Side-chain changes in a minibinder against a cyanobacterial TPR protein

The target is a tetratricopeptide TPR_2 repeat-containing protein from Cyanophyceae.

Target sequence: MTNYDTTAKAELLYYQGNVNARSGLFEDALSLYEQAIALDGNNPMYYNNRSAALKRLGRFQDAIKQYEEIVQKFPDYGKAFLSIASTSIETGDYQGAVSSYRRFFEAYKKGDFTFNPIVGGINQSVYGDDLLETALITSINYLSEEQKRLAMQAFVEAQP

Starting binder: SEAEEIIEELEETLKLLIEAIENADFDADSDDEDFSTFFNNDDIGFIESILRYLKVLGIHLIEVLKEEQ

This is the structural model for those sequences.
Amino acid sequence: MTNYDTTAKAELLYYQGNVNARSGLFEDALSLYEQAIALDGNNPMYYNNRSAALKRLGRFQDAIKQYEEIVQKFPDYGKAFLSIASTSIETGDYQGAVSSYRRFFEAYKKGDFTFNPIVGGINQSVYGDDLLETALITSINYLSEEQKRLAMQAFVEAQP
Amino acid sequence: SEAEEIIEELEETLKLLIEAIENADFDADSDDEDFSTFFNNDDIGFIESILRYLKVLGIHLIEVLKEEQ
């Protein structure tokens, strides 16, 4: 299989994983994302969805470990920090959630993100002059009340 | 042979295309907080990715067959 064949195949496997995940077939989706990563290791969305499948399987510590690897390999993929925070809340690790929200807002303030930090999609900037407030407001629609409180705490703690 | 392997992959991929079309919900919206996607509808994204892969395999097969001449 040539390099162009492997990239196209990886994308196919990724979308097949998405369709399986929508049907609740998270074990199958996980396998498909792993195959996609083996063929194309440079797309953070493949790694994100592998971690999401682990989370949906209830393997929260595995998911956090994988999300941490995403932040190391793809530092401009800010969704991973938010995913660590939400997963930490599910495990009762509220201190870990606050730490991850702080890491998100600190990186956000430095302008490190080139992906949309809320959706995690194609590399497009959604930033304006009030980027921190915009990101917080946008994330409110995807956060539980406890996540909102922790995000607000992290935002306050990230101020000089 | 390489050509036979490509033909087998084409056949498997065509079966996948038929299944993807038969099972698609073209009105669905991919609106999940945990999963990222390039399309709002993953069935459309799946079908499009299959079509792109079929094109790649077809081009590859033509190249292999030309080398055998």

Nothing here was measured: all structures and effects on binding are computed.

The first mutant carries L16->Y + F38->Q + D42->E. In the starting binder, our initial reference, L16 rests against target Q16, F38 against M45, and D42 hydrogen-bonds to N18. With these changes in place, the target is predicted to be engaged far worse. No reliable bound structure emerges, so the cause is unclear.

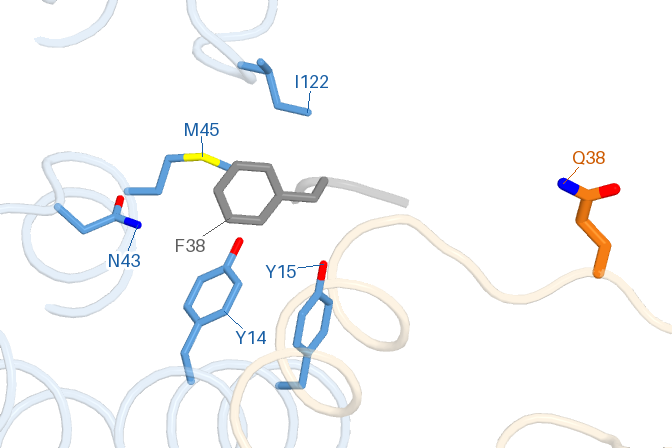
F38->Q overlaid on the reference pose near target Y15 and M45, with the old side chain gray, the new one orange and target residues blue. Here and below, any dashes link polar atoms that lie close in one sampled model; a bond that most other predictions lack is treated as absent in the text.

D32->N + E33->Q + D43->E alters binder residues that form salt bridges to target R56 (D32) and R22 (D43) and a backbone hydrogen bond to K79 (E33). Once these are introduced, predicted binding becomes far weaker. The binder's placement is uncertain, but removing negative charge beside basic target residues may contribute.

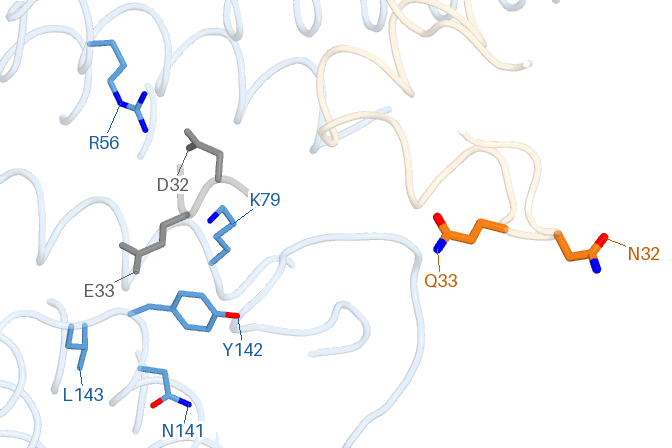
D32->N + E33->Q overlaid on the reference pose near target R56 and K79.

L16->Q + Y53->H replaces the first-helix leucine touching target Q16 and the second-helix tyrosine covering A8, K9 and L12. Our model estimates that the pair greatly diminishes binding. It yields no dependable complex; both replacements are more polar and may offer poorer hydrophobic contact.

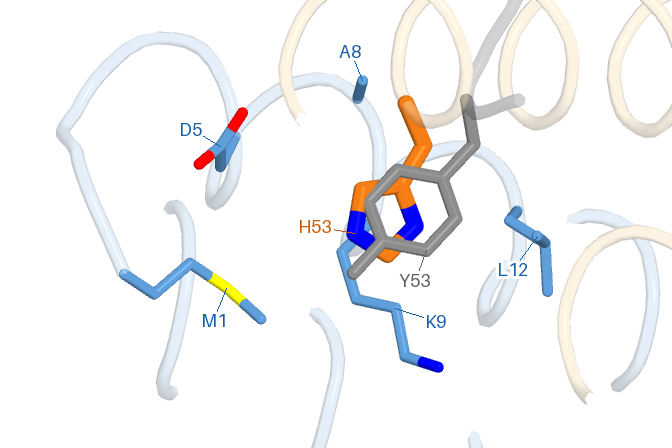
Y53->H overlaid on the reference pose near target A8, K9 and L12.

E9->K + D43->N changes the salt-bridge partners of target K9 and R22. The combination likely disfavors complex formation strongly. The geometry is unresolved, although placing lysine opposite lysine and neutralizing the partner of an arginine are both plausible costs.

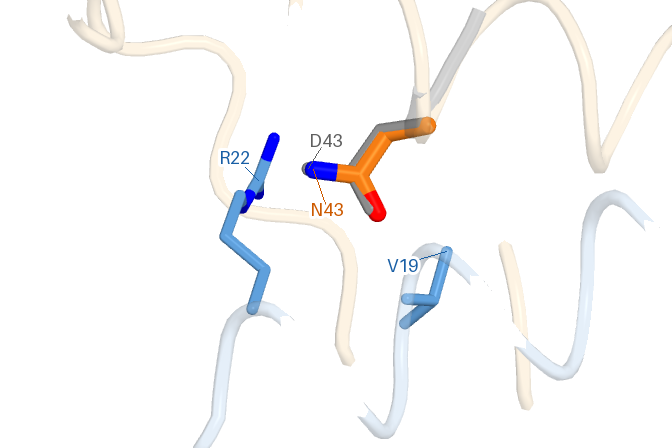
D43->N beside target V19 and R22.

F38->V + Y53->F shrinks the loop residue on target M45 and removes the hydroxyl from the ring over A8, K9 and L12. Predicted engagement is far poorer than for the reference. With no trustworthy structure and both changes made together, neither can be singled out.

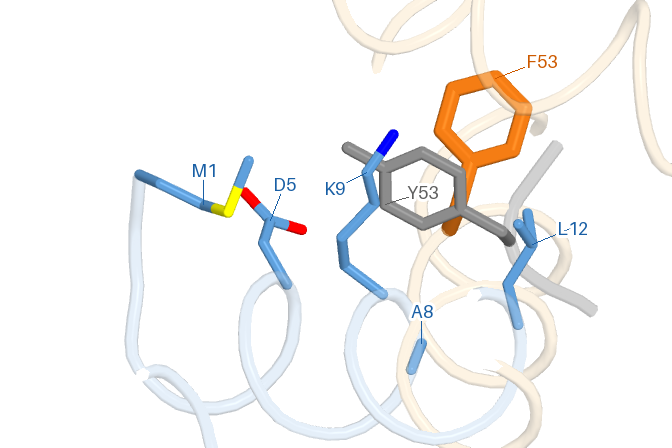
Y53->F overlaid on the reference pose near target A8, K9 and L12.

D34->Y + G45->Y replaces a loop aspartate paired with target K55 and R56, and a helical glycine that grazes Y15. The mutant is predicted to be a weaker binder. Y34 keeps a backbone hydrogen bond to target N48, lies against A52, K55 and R56, and hydrogen-bonds to E90, but the salt bridges disappear. Y45 meets target Y15, while binder F39 loses Y15, F38 loses M45 and D42 loses its hydrogen bond to N18. These losses apparently outweigh the added aromatic contact.

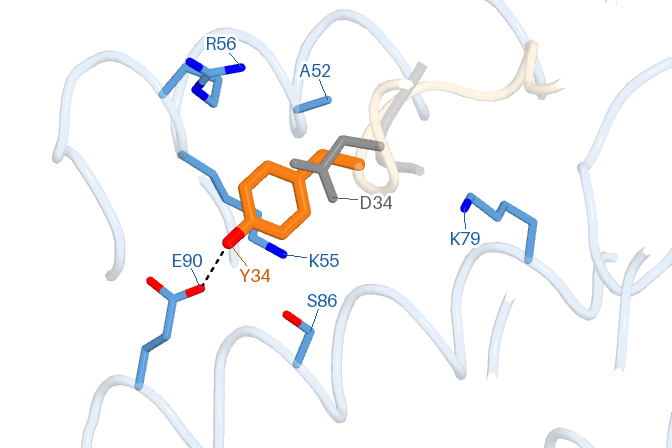
D34->Y among target A52, K55, R56 and E90.

G45->Q + S49->T enlarges two second-helix residues, the glycine near target Y15 and the serine against E11 and L12. Our model estimates a large drop in binding. It cannot place the binder reliably, but a beta-branched threonine may fit poorly where the helices meet.

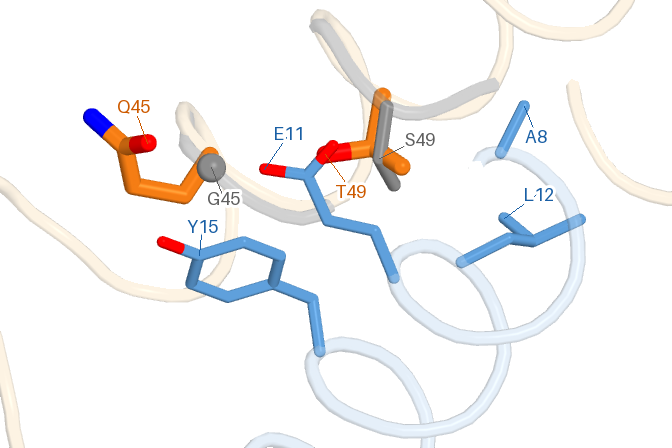
G45->Q + S49->T beside target E11, L12 and Y15.

L16->S + D32->Y + F35->S alters the contact with target Q16, the salt bridge to R56, and the loop phenylalanine seated in a pocket of target A21, F26, Y33, N49, A52, A53 and R56. Complex formation is likely much less favorable. No credible arrangement results; emptying that largely hydrophobic pocket is one possible cause.

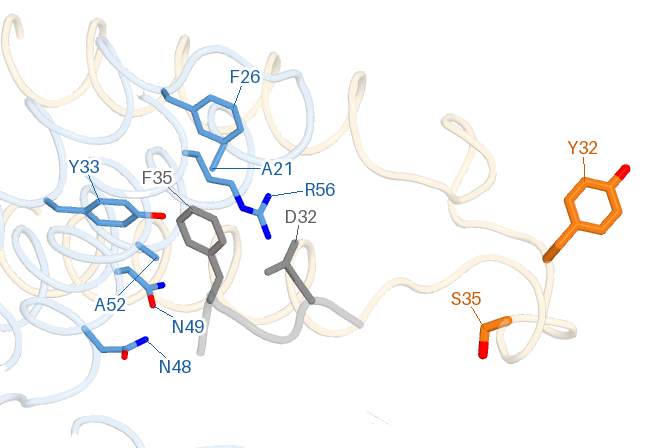
D32->Y + F35->S overlaid on the reference pose near target F26, Y33 and R56.

Y53->R + V56->F changes binder residues facing the target's N-terminal region, Y53 at A8, K9 and L12, and V56 at Y4 and D5. With both in place, modelled engagement is far worse. The new contacts are unknown, though arginine could repel target K9 and phenylalanine could crowd the site.

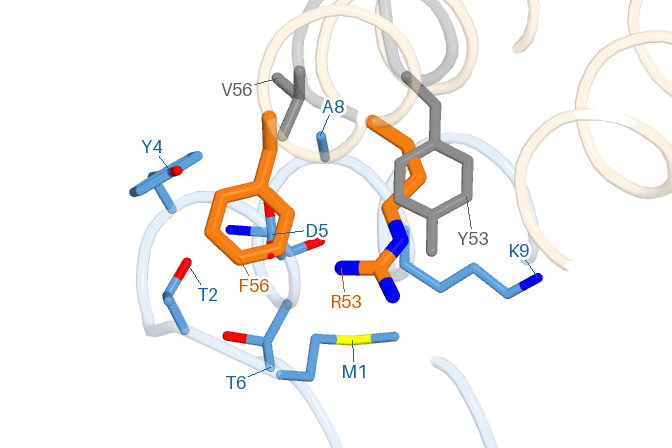
Y53->R + V56->F overlaid on the reference pose near target Y4, D5, A8 and K9.

A28->T + F35->I + F46->P affects an alanine skimming target R22, the pocket phenylalanine, and a helical phenylalanine spanning target L12, Y15, Q16 and V19. The binder is expected to become much weaker. Its position is undetermined, but two broadly contacting rings are gone, and proline probably disrupts the second helix.

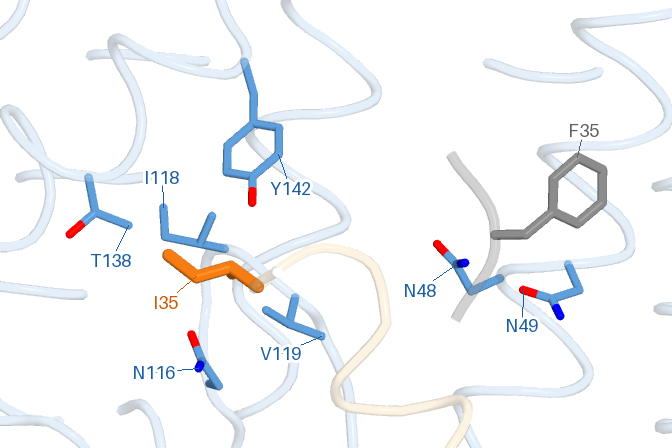
F35->I overlaid on the reference pose, with target N48, N49, I118 and V119.

V56->Y + H60->L replaces the valine on target Y4 and D5 and a histidine at the fringe of T2, Y4 and D5. Our model estimates sharply diminished binding and finds no convincing complex. Both mutants with an aromatic residue at 56 fare badly, suggesting limited room, though neither isolates that change.

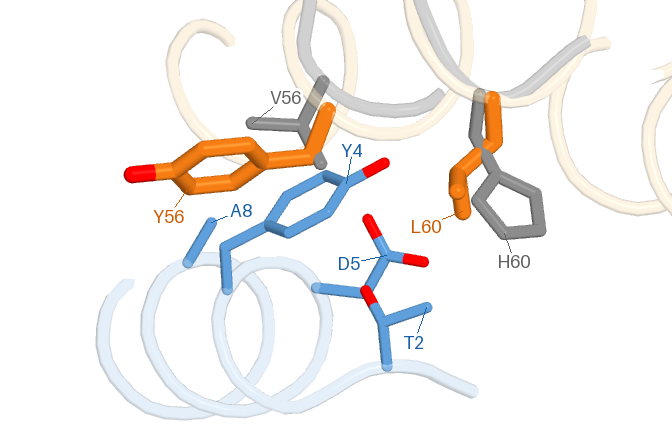
V56->Y + H60->L overlaid on the reference pose near target T2, Y4 and D5.

S36->E + T37->S + H60->R changes that histidine and two loop residues. S36 touches target M45 and hydrogen-bonds to N48 and Y77, and through its backbone to Y14 and N49; T37 only brushes Y14, Y15, N18 and M45. The target is predicted to be engaged better, and this mutant becomes the reference. E36 retains the backbone bonds and lies along target M45, Y77 and K79, while binder F38 gains contact with V119. S37 stays peripheral and R60 makes no lasting contact, so an acid near K79 is a plausible, unproven explanation.

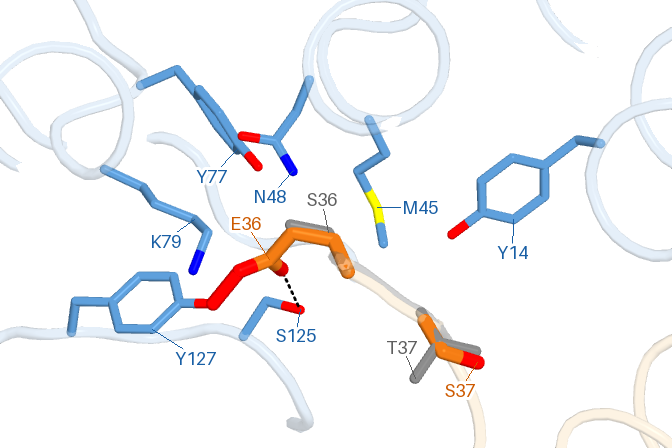
S36->E + T37->S among target Y14, M45, Y77 and K79.

S30->N + F38->D replaces a serine marginally near target R22 and a ring that now contacts Y14, Y15, M45, P117 and V119. The pair likely favors complex formation and is carried forward. N30 has no stable partner. D38 hydrogen-bonds to target Y15 while still touching M45 and V119, and binder S49 also reaches Y15. A ring at 38 thus appears dispensable here. The earlier glutamine and valine came with other changes, so they cannot be compared directly.

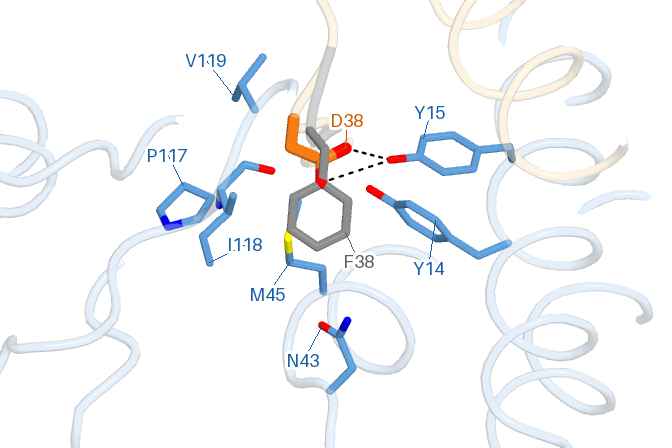
F38->D among target Y15, M45 and V119.

The next mutant is E36->Y + D43->W + S49->N. In the reference, E36 has a salt bridge to target K79 and hydrogen bonds to Y77 and Y127, D43 pairs with R22, and S49 touches E11, L12 and Y15. Computed engagement is far worse. No reliable structure explains this, but trading salt bridges for bulky rings is probably costly.

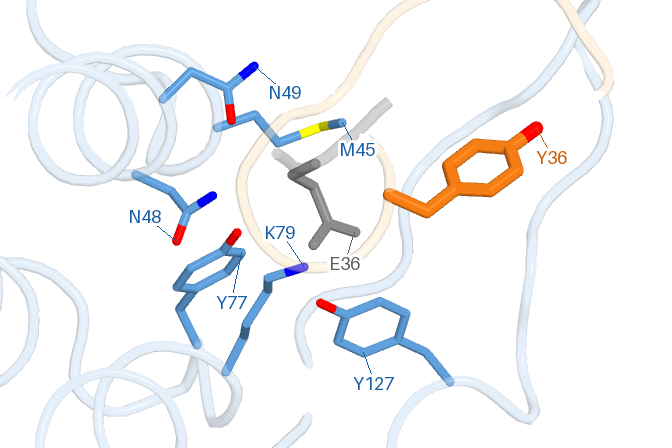
E36->Y overlaid on the reference pose near target Y77, K79 and Y127.

F35->Y + D42->S adds a hydroxyl to the pocket ring and shortens the hydrogen-bond partner of target N18. Predicted binding is about as tight as before, and the reference stays. Y35 keeps target A21, Y33, N49 and A52 but loses F26, A53 and R56; S42 touches N18 and V19 without the hydrogen bond. Binder E36 loses its bonds to Y14 and K79, and F39 leaves Y15. New contacts from binder E33 to target T138 and N141, and from D34 to A52, may compensate.

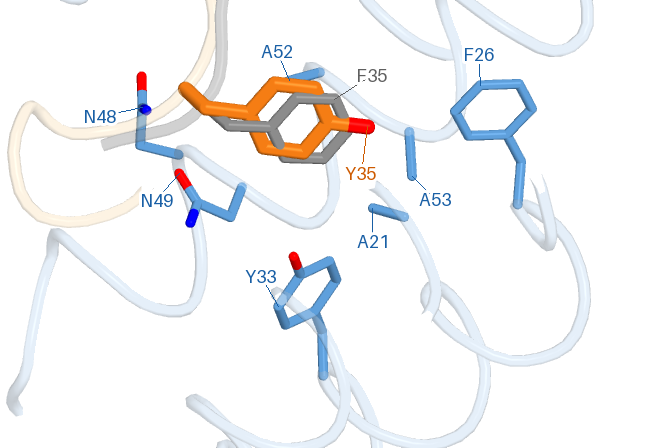
F35->Y among target A21, F26, Y33 and A52.

E33->P + S49->A changes the loop residue whose backbone bonds to target K79 and the helical serine against E11, L12 and Y15. Our model estimates that the pair boosts binding, and both changes are kept. P33 preserves the backbone bond and adds contact with target T138. A49 still meets E11 and L12, while binder D38 loses its hydrogen bond to Y15. Proline may stiffen the loop, and alanine may stabilize the helix and suit the nonpolar L12, but their effects are not separated.

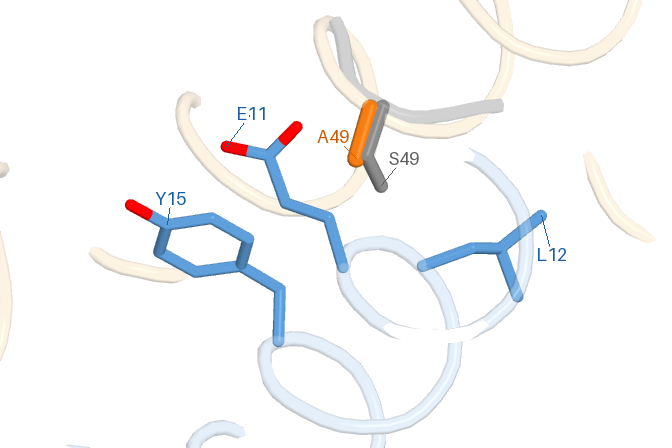
S49->A beside target E11, L12 and Y15.

The best design therefore carries S30->N + E33->P + S36->E + T37->S + F38->D + S49->A + H60->R. It is predicted to bind far better than the starting binder, with a confidently modelled interface.

Final binder: SEAEEIIEELEETLKLLIEAIENADFDADNDDPDFESDFNNDDIGFIEAILRYLKVLGIRLIEVLKEEQ

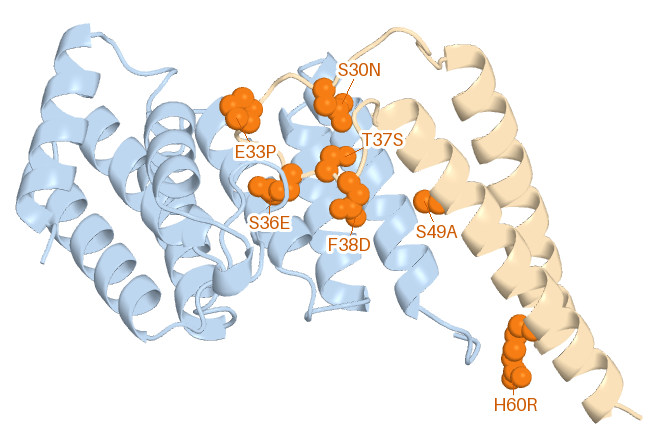
The final complex, with the target pale blue, the binder pale orange and side chains that differ from the start as orange spheres.

The predictions favor a binder that combines aromatic anchors with acids facing the target's basic residues. In the binder loop, F35 fills the pocket around target F26, Y33 and A52, where tyrosine also appears tolerated. Acids at 32, 34 and 36 pair with target R56, K55 and K79, and the loop backbone bonds to Y14, N48, N49 and K79. Proline at 33 and aspartate at 38 are compatible with this arrangement. On the second helix, F46, I50, Y53 and a small residue at 49 surround target L12, while binder D42, D43 and R52 meet target N18, R22 and E11. From the first helix, E9 pairs with target K9.

The predictions disfavor mutants that remove the salt-bridging acids, replace the rings at 35, 46 or 53 with small or polar residues, put proline in the second helix, or enlarge positions 45, 49 or 56. Every mutant combines several changes, so these preferences for individual positions remain inferences.